Biochemist: The starting design is a 75-residue minibinder against an MBG domain-containing protein from Gammaproteobacteria.

Target: TAGAVLNGGGLVRVSGENVGNYAIQQGGLGLVSGNYDLAYQGNNLTITKALLNVIANAKTKVYGDADPSLTYQVSGLKNGDSAGSILTGGLNRDAGENVGVYGINQGGLVLTSGNYDLAYQGNDLTITKALLNVFADAK

Starting binder: SLSPEQKARIADEIANTRKSIANIQSIMKELEDRKAAAGDGGDPEAKEDDALKYRQSQTMLQGNQSRLRKALALQ

In silico complex, binder last:
Amino acid sequence: TAGAVLNGGGLVRVSGENVGNYAIQQGGLGLVSGNYDLAYQGNNLTITKALLNVIANAKTKVYGDADPSLTYQVSGLKNGDSAGSILTGGLNRDAGENVGVYGINQGGLVLTSGNYDLAYQGNDLTITKALLNVFADAK
Amino acid sequence: SLSPEQKARIADEIANTRKSIANIQSIMKELEDRKAAAGDGGDPEAKEDDALKYRQSQTMLQGNQSRLRKALALQ
């Protein structure tokens, strides 16, 4: 009939989940009537960067011990991504072995994905005093 | 008084924390510019996603600013 013109077919978009613009195409949308011409005006879906938050974990060691592994927490992963798939490199820390507080820095930790922005917050490595035992001889 | 080694560590902490703050502020500026460009139009879902990203960036900024204040107080 003259009133039923569109077929109920769906628009489709160019596939992809990376940051970018993706056309929305006519797809299956069409006419069920030969009395009309269909003029389609498309648009785009825009995918923008997600935020990945990285916060260093606090660490401690006793003076003279080897450094612990420097670790961090992440939040904001999307589309089933893992930290291992979108980050490379690692944290480092301020130099020094004396008792004191040392910043844990982003260091070489970088994104391998263009789909994220990275926000970093550091934490501390604390080096504490070692115990020295002194015993007097009983003579 | 602080040793030369302690002063150097505090200076490094200040410098590294300022880098983190500048990066987060750059992310936030891009979001502000995107909001201004969209005006009253644009995709409501995209605007909501950007608002969430901005709020999360503010939290990370506040954490870094707290670390910076602490480091500056030790100088």

How does the binder sit?

Structural biologist: Two helices lie against the target's strands and neighbouring loops. Helix 1 runs from target D94 and Y102 along to D117 and T48, while helix 2 lies across L51 to I55 and D117 to D124. Every structure and binding outcome here comes from computation, with nothing measured.

Biochemist: The start is the current lead. Is the predicted effect of M60L on affinity positive, negative, or null?

Structural biologist: Negative. Binder M60, on helix 2, nestles among target N53, I55, A119, Y120 and Q121. With leucine, the binder has no reliable placement. A shorter, branched side chain probably cannot span that patch as flexible methionine does.

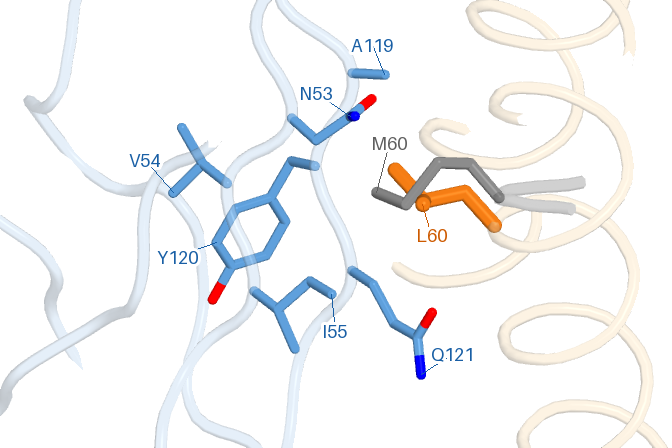
M60L near target N53, I55 and A119 to Q121, with the old side chain gray, the new one orange and target residues blue. Only one of the repeated predictions is pictured each time, with dashes for its possible hydrogen bonds; the description keeps to bonds found in a majority of the models.

Biochemist: Would R67Q be expected to raise or lower binding?

Structural biologist: Lower it, most likely. Binder R67 lies against target G122 and N123 and forms a salt bridge with D124. The glutamine variant's pose is uncertain, but this shorter, neutral side chain cannot make that bridge, which plausibly explains the loss.

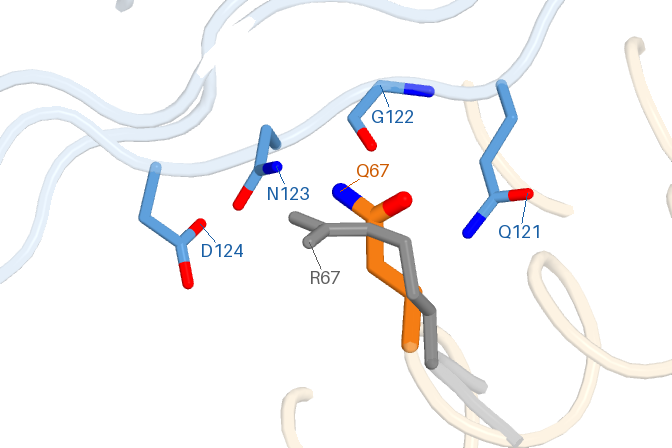
R67Q beside target Q121, G122, N123 and D124.

Biochemist: What verdict would you give I27V?

Structural biologist: Unfavourable; predicted binding goes down. Binder I27, on helix 1, rests against target D117, and with valine no dependable arrangement emerges. Valine has just one carbon fewer, so the contact may need isoleucine's full reach.

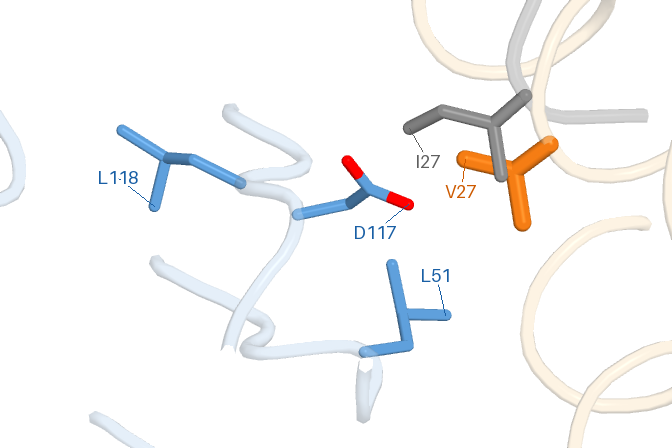
I27V beside target L51, D117 and L118.

Biochemist: Will the target be bound less tightly after D12N?

Structural biologist: No, far more tightly in the prediction, and this becomes the current lead. Binder D12, on helix 1, puts a negative charge beside target D94. Asparagine keeps the size, drops the charge and hydrogen-bonds to D94, apparently turning repulsion into attraction. Binder E13 also ceases to sit close to D94, and binder K70 gains a salt bridge with target D124.

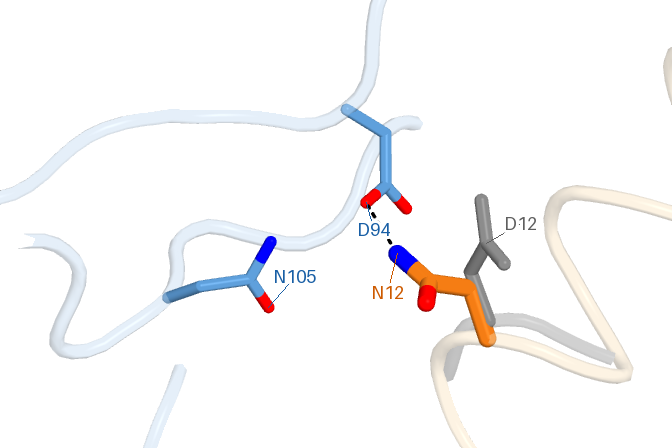
D12N beside target D94 and N105.

Biochemist: With D12N carried forward, does I24Y make this a weaker binder?

Structural biologist: Yes, it is predicted to be much weaker. Binder I24 sits against the small target residue A119, and the tyrosine variant cannot be placed with confidence. The ring may be too bulky for the gap between helix and strand.

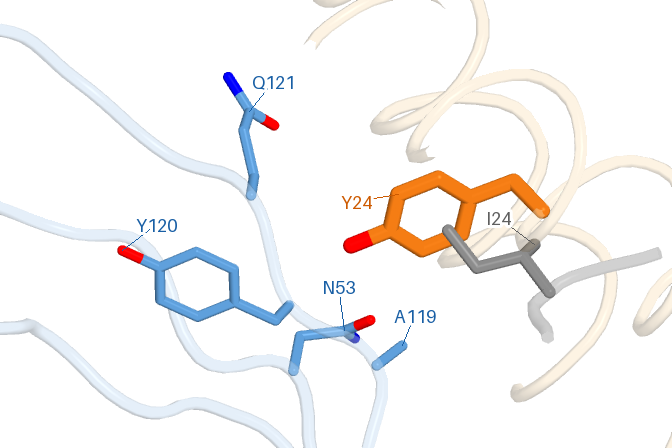
I24Y near target N53, A119, Y120 and Q121.

Biochemist: Compare I24F with the current lead: which binds more tightly?

Structural biologist: The current lead, by a wide predicted margin. Exchanging the isoleucine over target A119 again leaves the pose unresolved. Phenylalanine lacks tyrosine's hydroxyl, so the aromatic ring they share is the likelier problem.

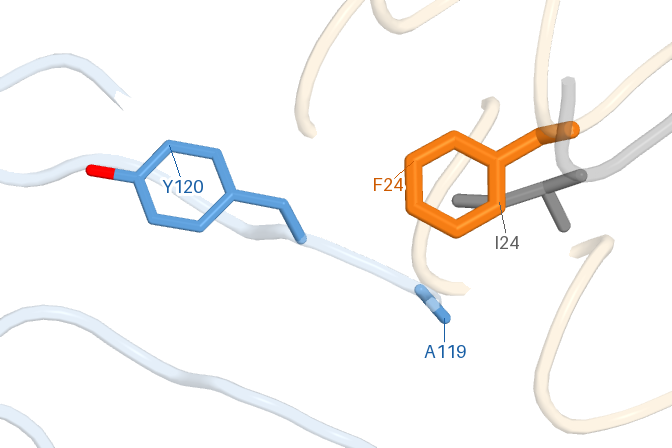
I24F beside target A119 and Y120.

Biochemist: Is the effect of M60W positive, negative, or null?

Structural biologist: Strongly negative, as computed. Tryptophan keeps all of methionine's partners, adds target V54, and hydrogen-bonds to the backbones of V54 and A119. Elsewhere, binder N16 settles against target N105, but binder N64 loses its contact with Q121, binder K70 loses its bridge to D124, and binder E13 is near D94 again. Accommodating the large ring may disturb the wider interface.

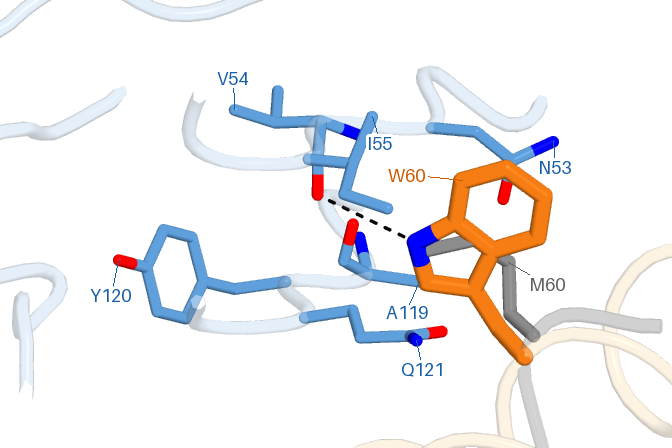
M60W among target N53 to I55 and A119 to Q121.

Biochemist: Should I27H raise or lower binding?

Structural biologist: It is expected to lower it sharply. Isoleucine leans on target D117, whereas histidine gives no trustworthy pose from which to read contacts. A flat, polar ring is presumably a poor substitute for that aliphatic shape.

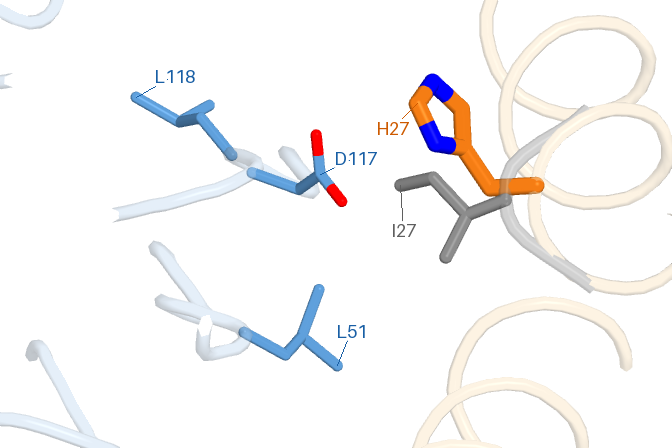
I27H, laid onto the earlier design's pose, near target L51, D117 and L118.

Biochemist: What is your verdict on E13A?

Structural biologist: Favourable; predicted binding goes up, and the current lead becomes D12N+E13A. Binder E13 only grazes target G103, and alanine makes no lasting contact, so direct contacts don't explain the gain. Removing a negative charge may help near a surface carrying target D94 and D124.

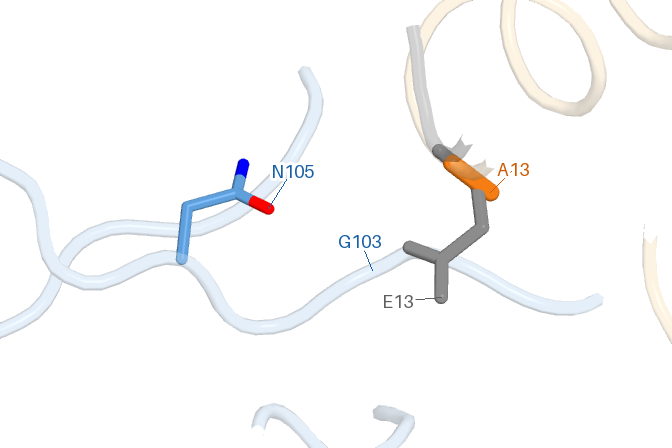
E13A near target G103 and N105.

Biochemist: Will the target be held less tightly after R34K?

Structural biologist: No, about equally tightly in the prediction, so arginine stays. Binder R34 rests on T48 in a target loop, while lysine only brushes it. That contact seems to contribute little, at least while the positive charge is preserved.

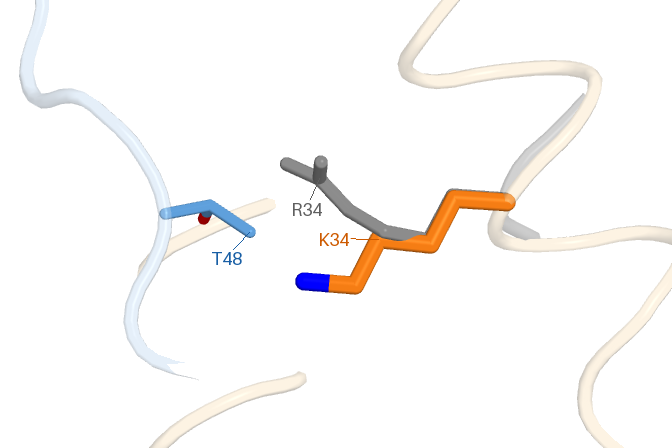
R34K beside target T48.

Biochemist: Does R9W make the binder weaker?

Structural biologist: Yes, far weaker, as modelled. Binder R9 lies against target D94 and Y102 and hydrogen-bonds to the backbone of V101. Tryptophan contacts V101, Y102 and D124, with a hydrogen bond to D124. Those interactions apparently cannot replace the backbone bond and a positive charge beside D94.

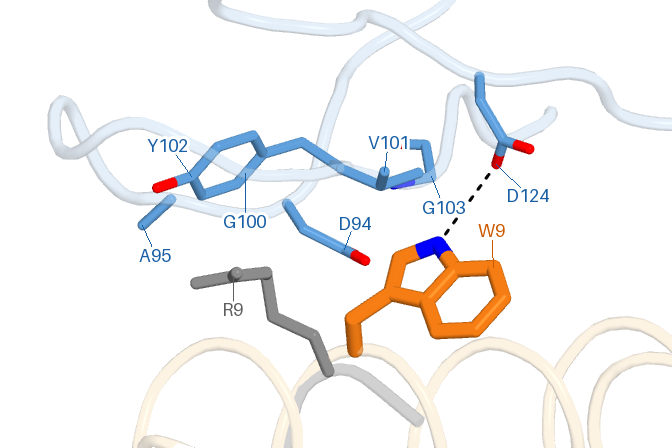
R9W near target D94, V101, Y102 and D124.

Biochemist: Which binds more tightly, the I27E variant or the current lead?

Structural biologist: The current lead is predicted to. Glutamate still touches target D117, as isoleucine does, but now sets one negative charge against another, a likely penalty. Binder E5 also loses its hydrogen bond to target N98.

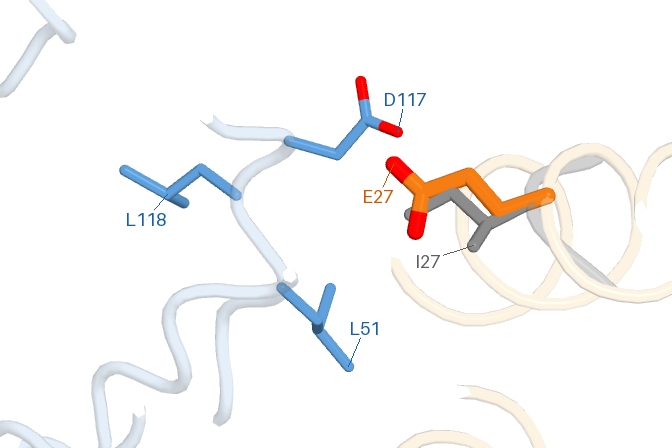
I27E beside target L51, D117 and L118.

Biochemist: Now that the current lead includes E13A, is the effect of M60W positive, negative, or null?

Structural biologist: Again strongly negative in the prediction. Tryptophan adds target V54 to methionine's contacts and bonds to its backbone, while binder S20 loses a hydrogen bond to the backbone of target Y120. With binder E13 gone, its charge cannot be the cause in this step, which points toward the ring's bulk.

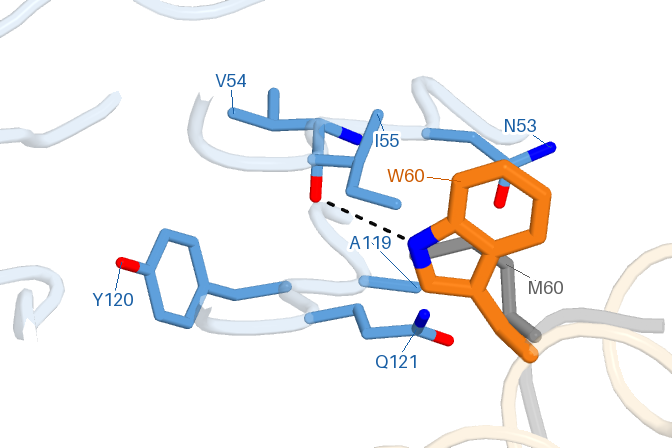
M60W among target N53, V54, I55, A119, Y120 and Q121.

Biochemist: Would you expect N64Q to raise or lower binding?

Structural biologist: I would expect it to fall steeply. Binder N64, on helix 2, hydrogen-bonds to the backbone of target Y120 and touches Q121. With glutamine, the binder finds no convincing position. The amide is the same but sits one carbon farther out, suggesting that this bond depends on exact reach.

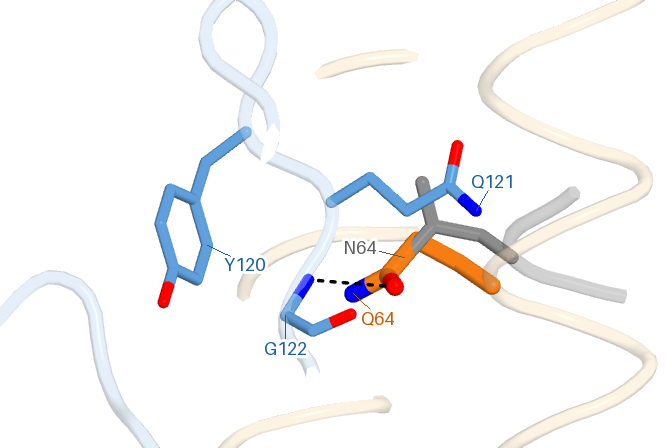
N64Q beside target Y120, Q121 and G122.

Biochemist: How would you judge S57L?

Structural biologist: Neutral; predicted binding is essentially flat, and serine stays. Binder S57 hardly reaches target L51, whereas leucine makes a proper hydrophobic contact with it. However, the bond from binder S20 to target Y120 disappears, so gain and loss may cancel.

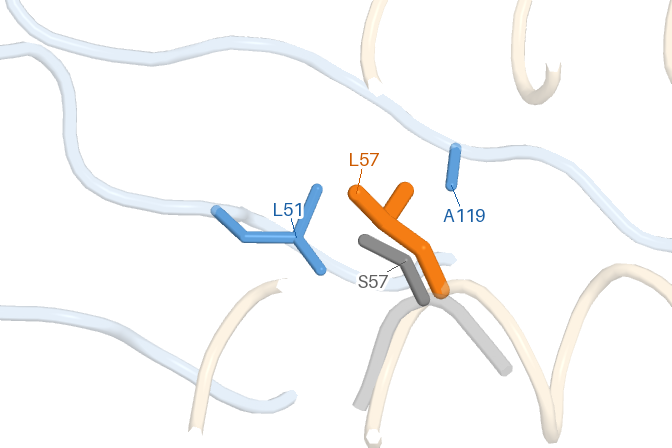
S57L near target L51 and A119.

Biochemist: Will the target be bound less tightly after Q56H?

Structural biologist: No, computed binding is about the same, and the replacement is not kept. Glutamine and histidine both merely skim target L51 and N53, so there is probably little interaction to gain or lose between them.

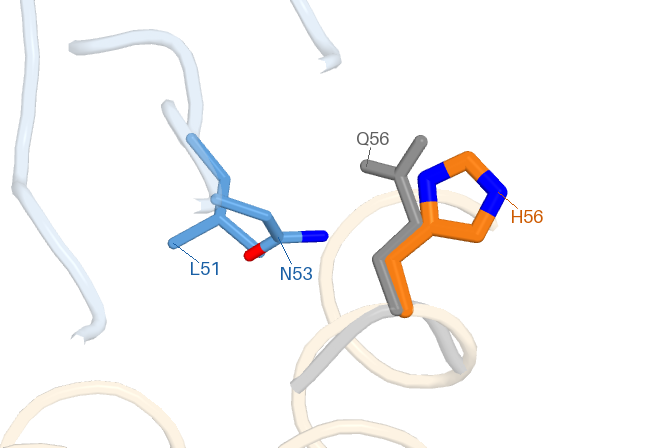
Q56H near target L51 and N53.

Biochemist: Does A13K make this a weaker binder?

Structural biologist: No, a stronger one by prediction, and it becomes the current lead. Where alanine has no stable partner, lysine reaches target D124 and forms a salt bridge, though the bond from binder E5 to target N98 is lost. Position 13 thus improves from negative to neutral to positive, consistent with a preference for complementary charge.

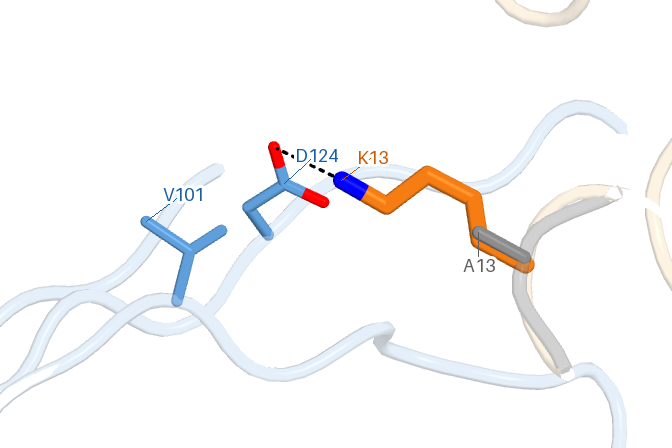
A13K near target V101 and D124.

Biochemist: Between K7R and that current lead, which binds more tightly?

Structural biologist: Neither; they look equivalent in the predictions, so lysine stays. Neither side chain at binder position 7 engages the target consistently, and the charge is unchanged.

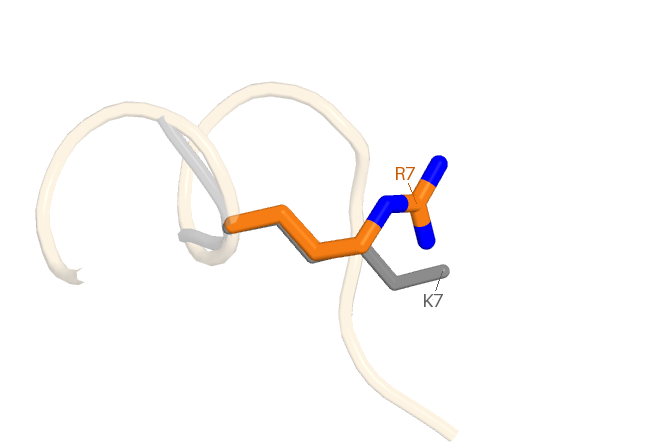
K7R, with no target residue close enough to be drawn.

Biochemist: Is the effect of R9D on affinity positive, negative, or null?

Structural biologist: Negative, as predicted. Aspartate still touches target Y102, but gives up arginine's bond to the V101 backbone and brings a like charge near D94. Binder N12 loses its bond to D94 too, although binder E5 regains its bond to target N98. As with tryptophan, losing arginine's charge and backbone bond probably matters.

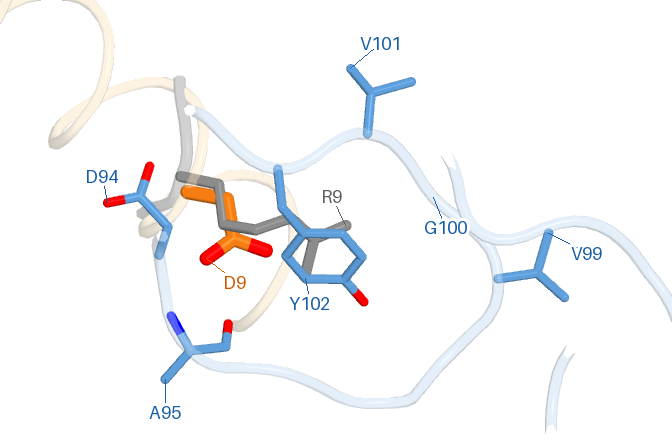
R9D near target D94, V101 and Y102.

Biochemist: Which design comes out best overall?

Structural biologist: The one carrying D12N+E13K relative to the start, with position 13 reached by way of alanine. Its predicted binding is far better than the starting design's, and its interface is modelled with confidence.

Final binder: SLSPEQKARIANKIANTRKSIANIQSIMKELEDRKAAAGDGGDPEAKEDDALKYRQSQTMLQGNQSRLRKALALQ

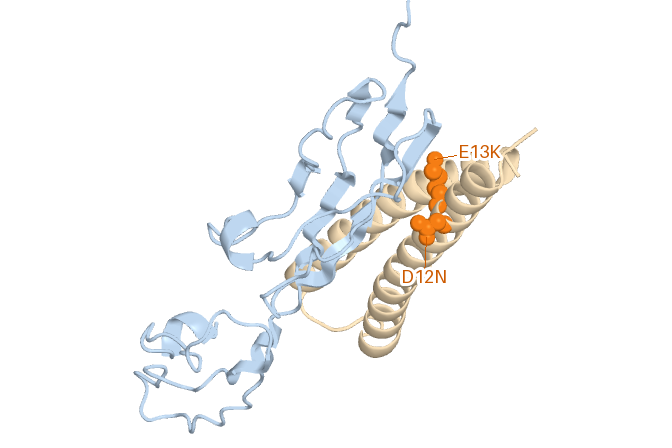
The whole final complex, with the target pale blue, the binder pale orange and the changed side chains, N12 and K13, as orange spheres.

Biochemist: So what does this target want from a binder?

Structural biologist: The predictions favour positive or neutral polar side chains facing its aspartates. Binder R9 and N12 meet target D94, while binder K13 and R67 pair with D124. Binder K53 bridges to target D117 and binder E30 remains near that same acid, but no step tests either.

In the middle of the interface, they favour closely fitted, nonaromatic hydrophobic side chains: binder I24 on target A119, I27 against D117, and flexible M60 across N53, I55 and A119 to Q121. Short polar side chains bond to the target's backbone, binder S20 and N64 to Y120 and N23 to L118. Of those, only N64 is varied, and even one extra carbon there is costly.

The predictions argue against acidic residues at binder positions 9, 12, 13 and 27, against the rings tried at 9, 24, 27 and 60, and against the shorter substitutes tried at 27, 60 and 67. The replacements at 7, 34, 56 and 57 make little difference. Overall, they favour matching the target's charge while preserving the fit of the central side chains.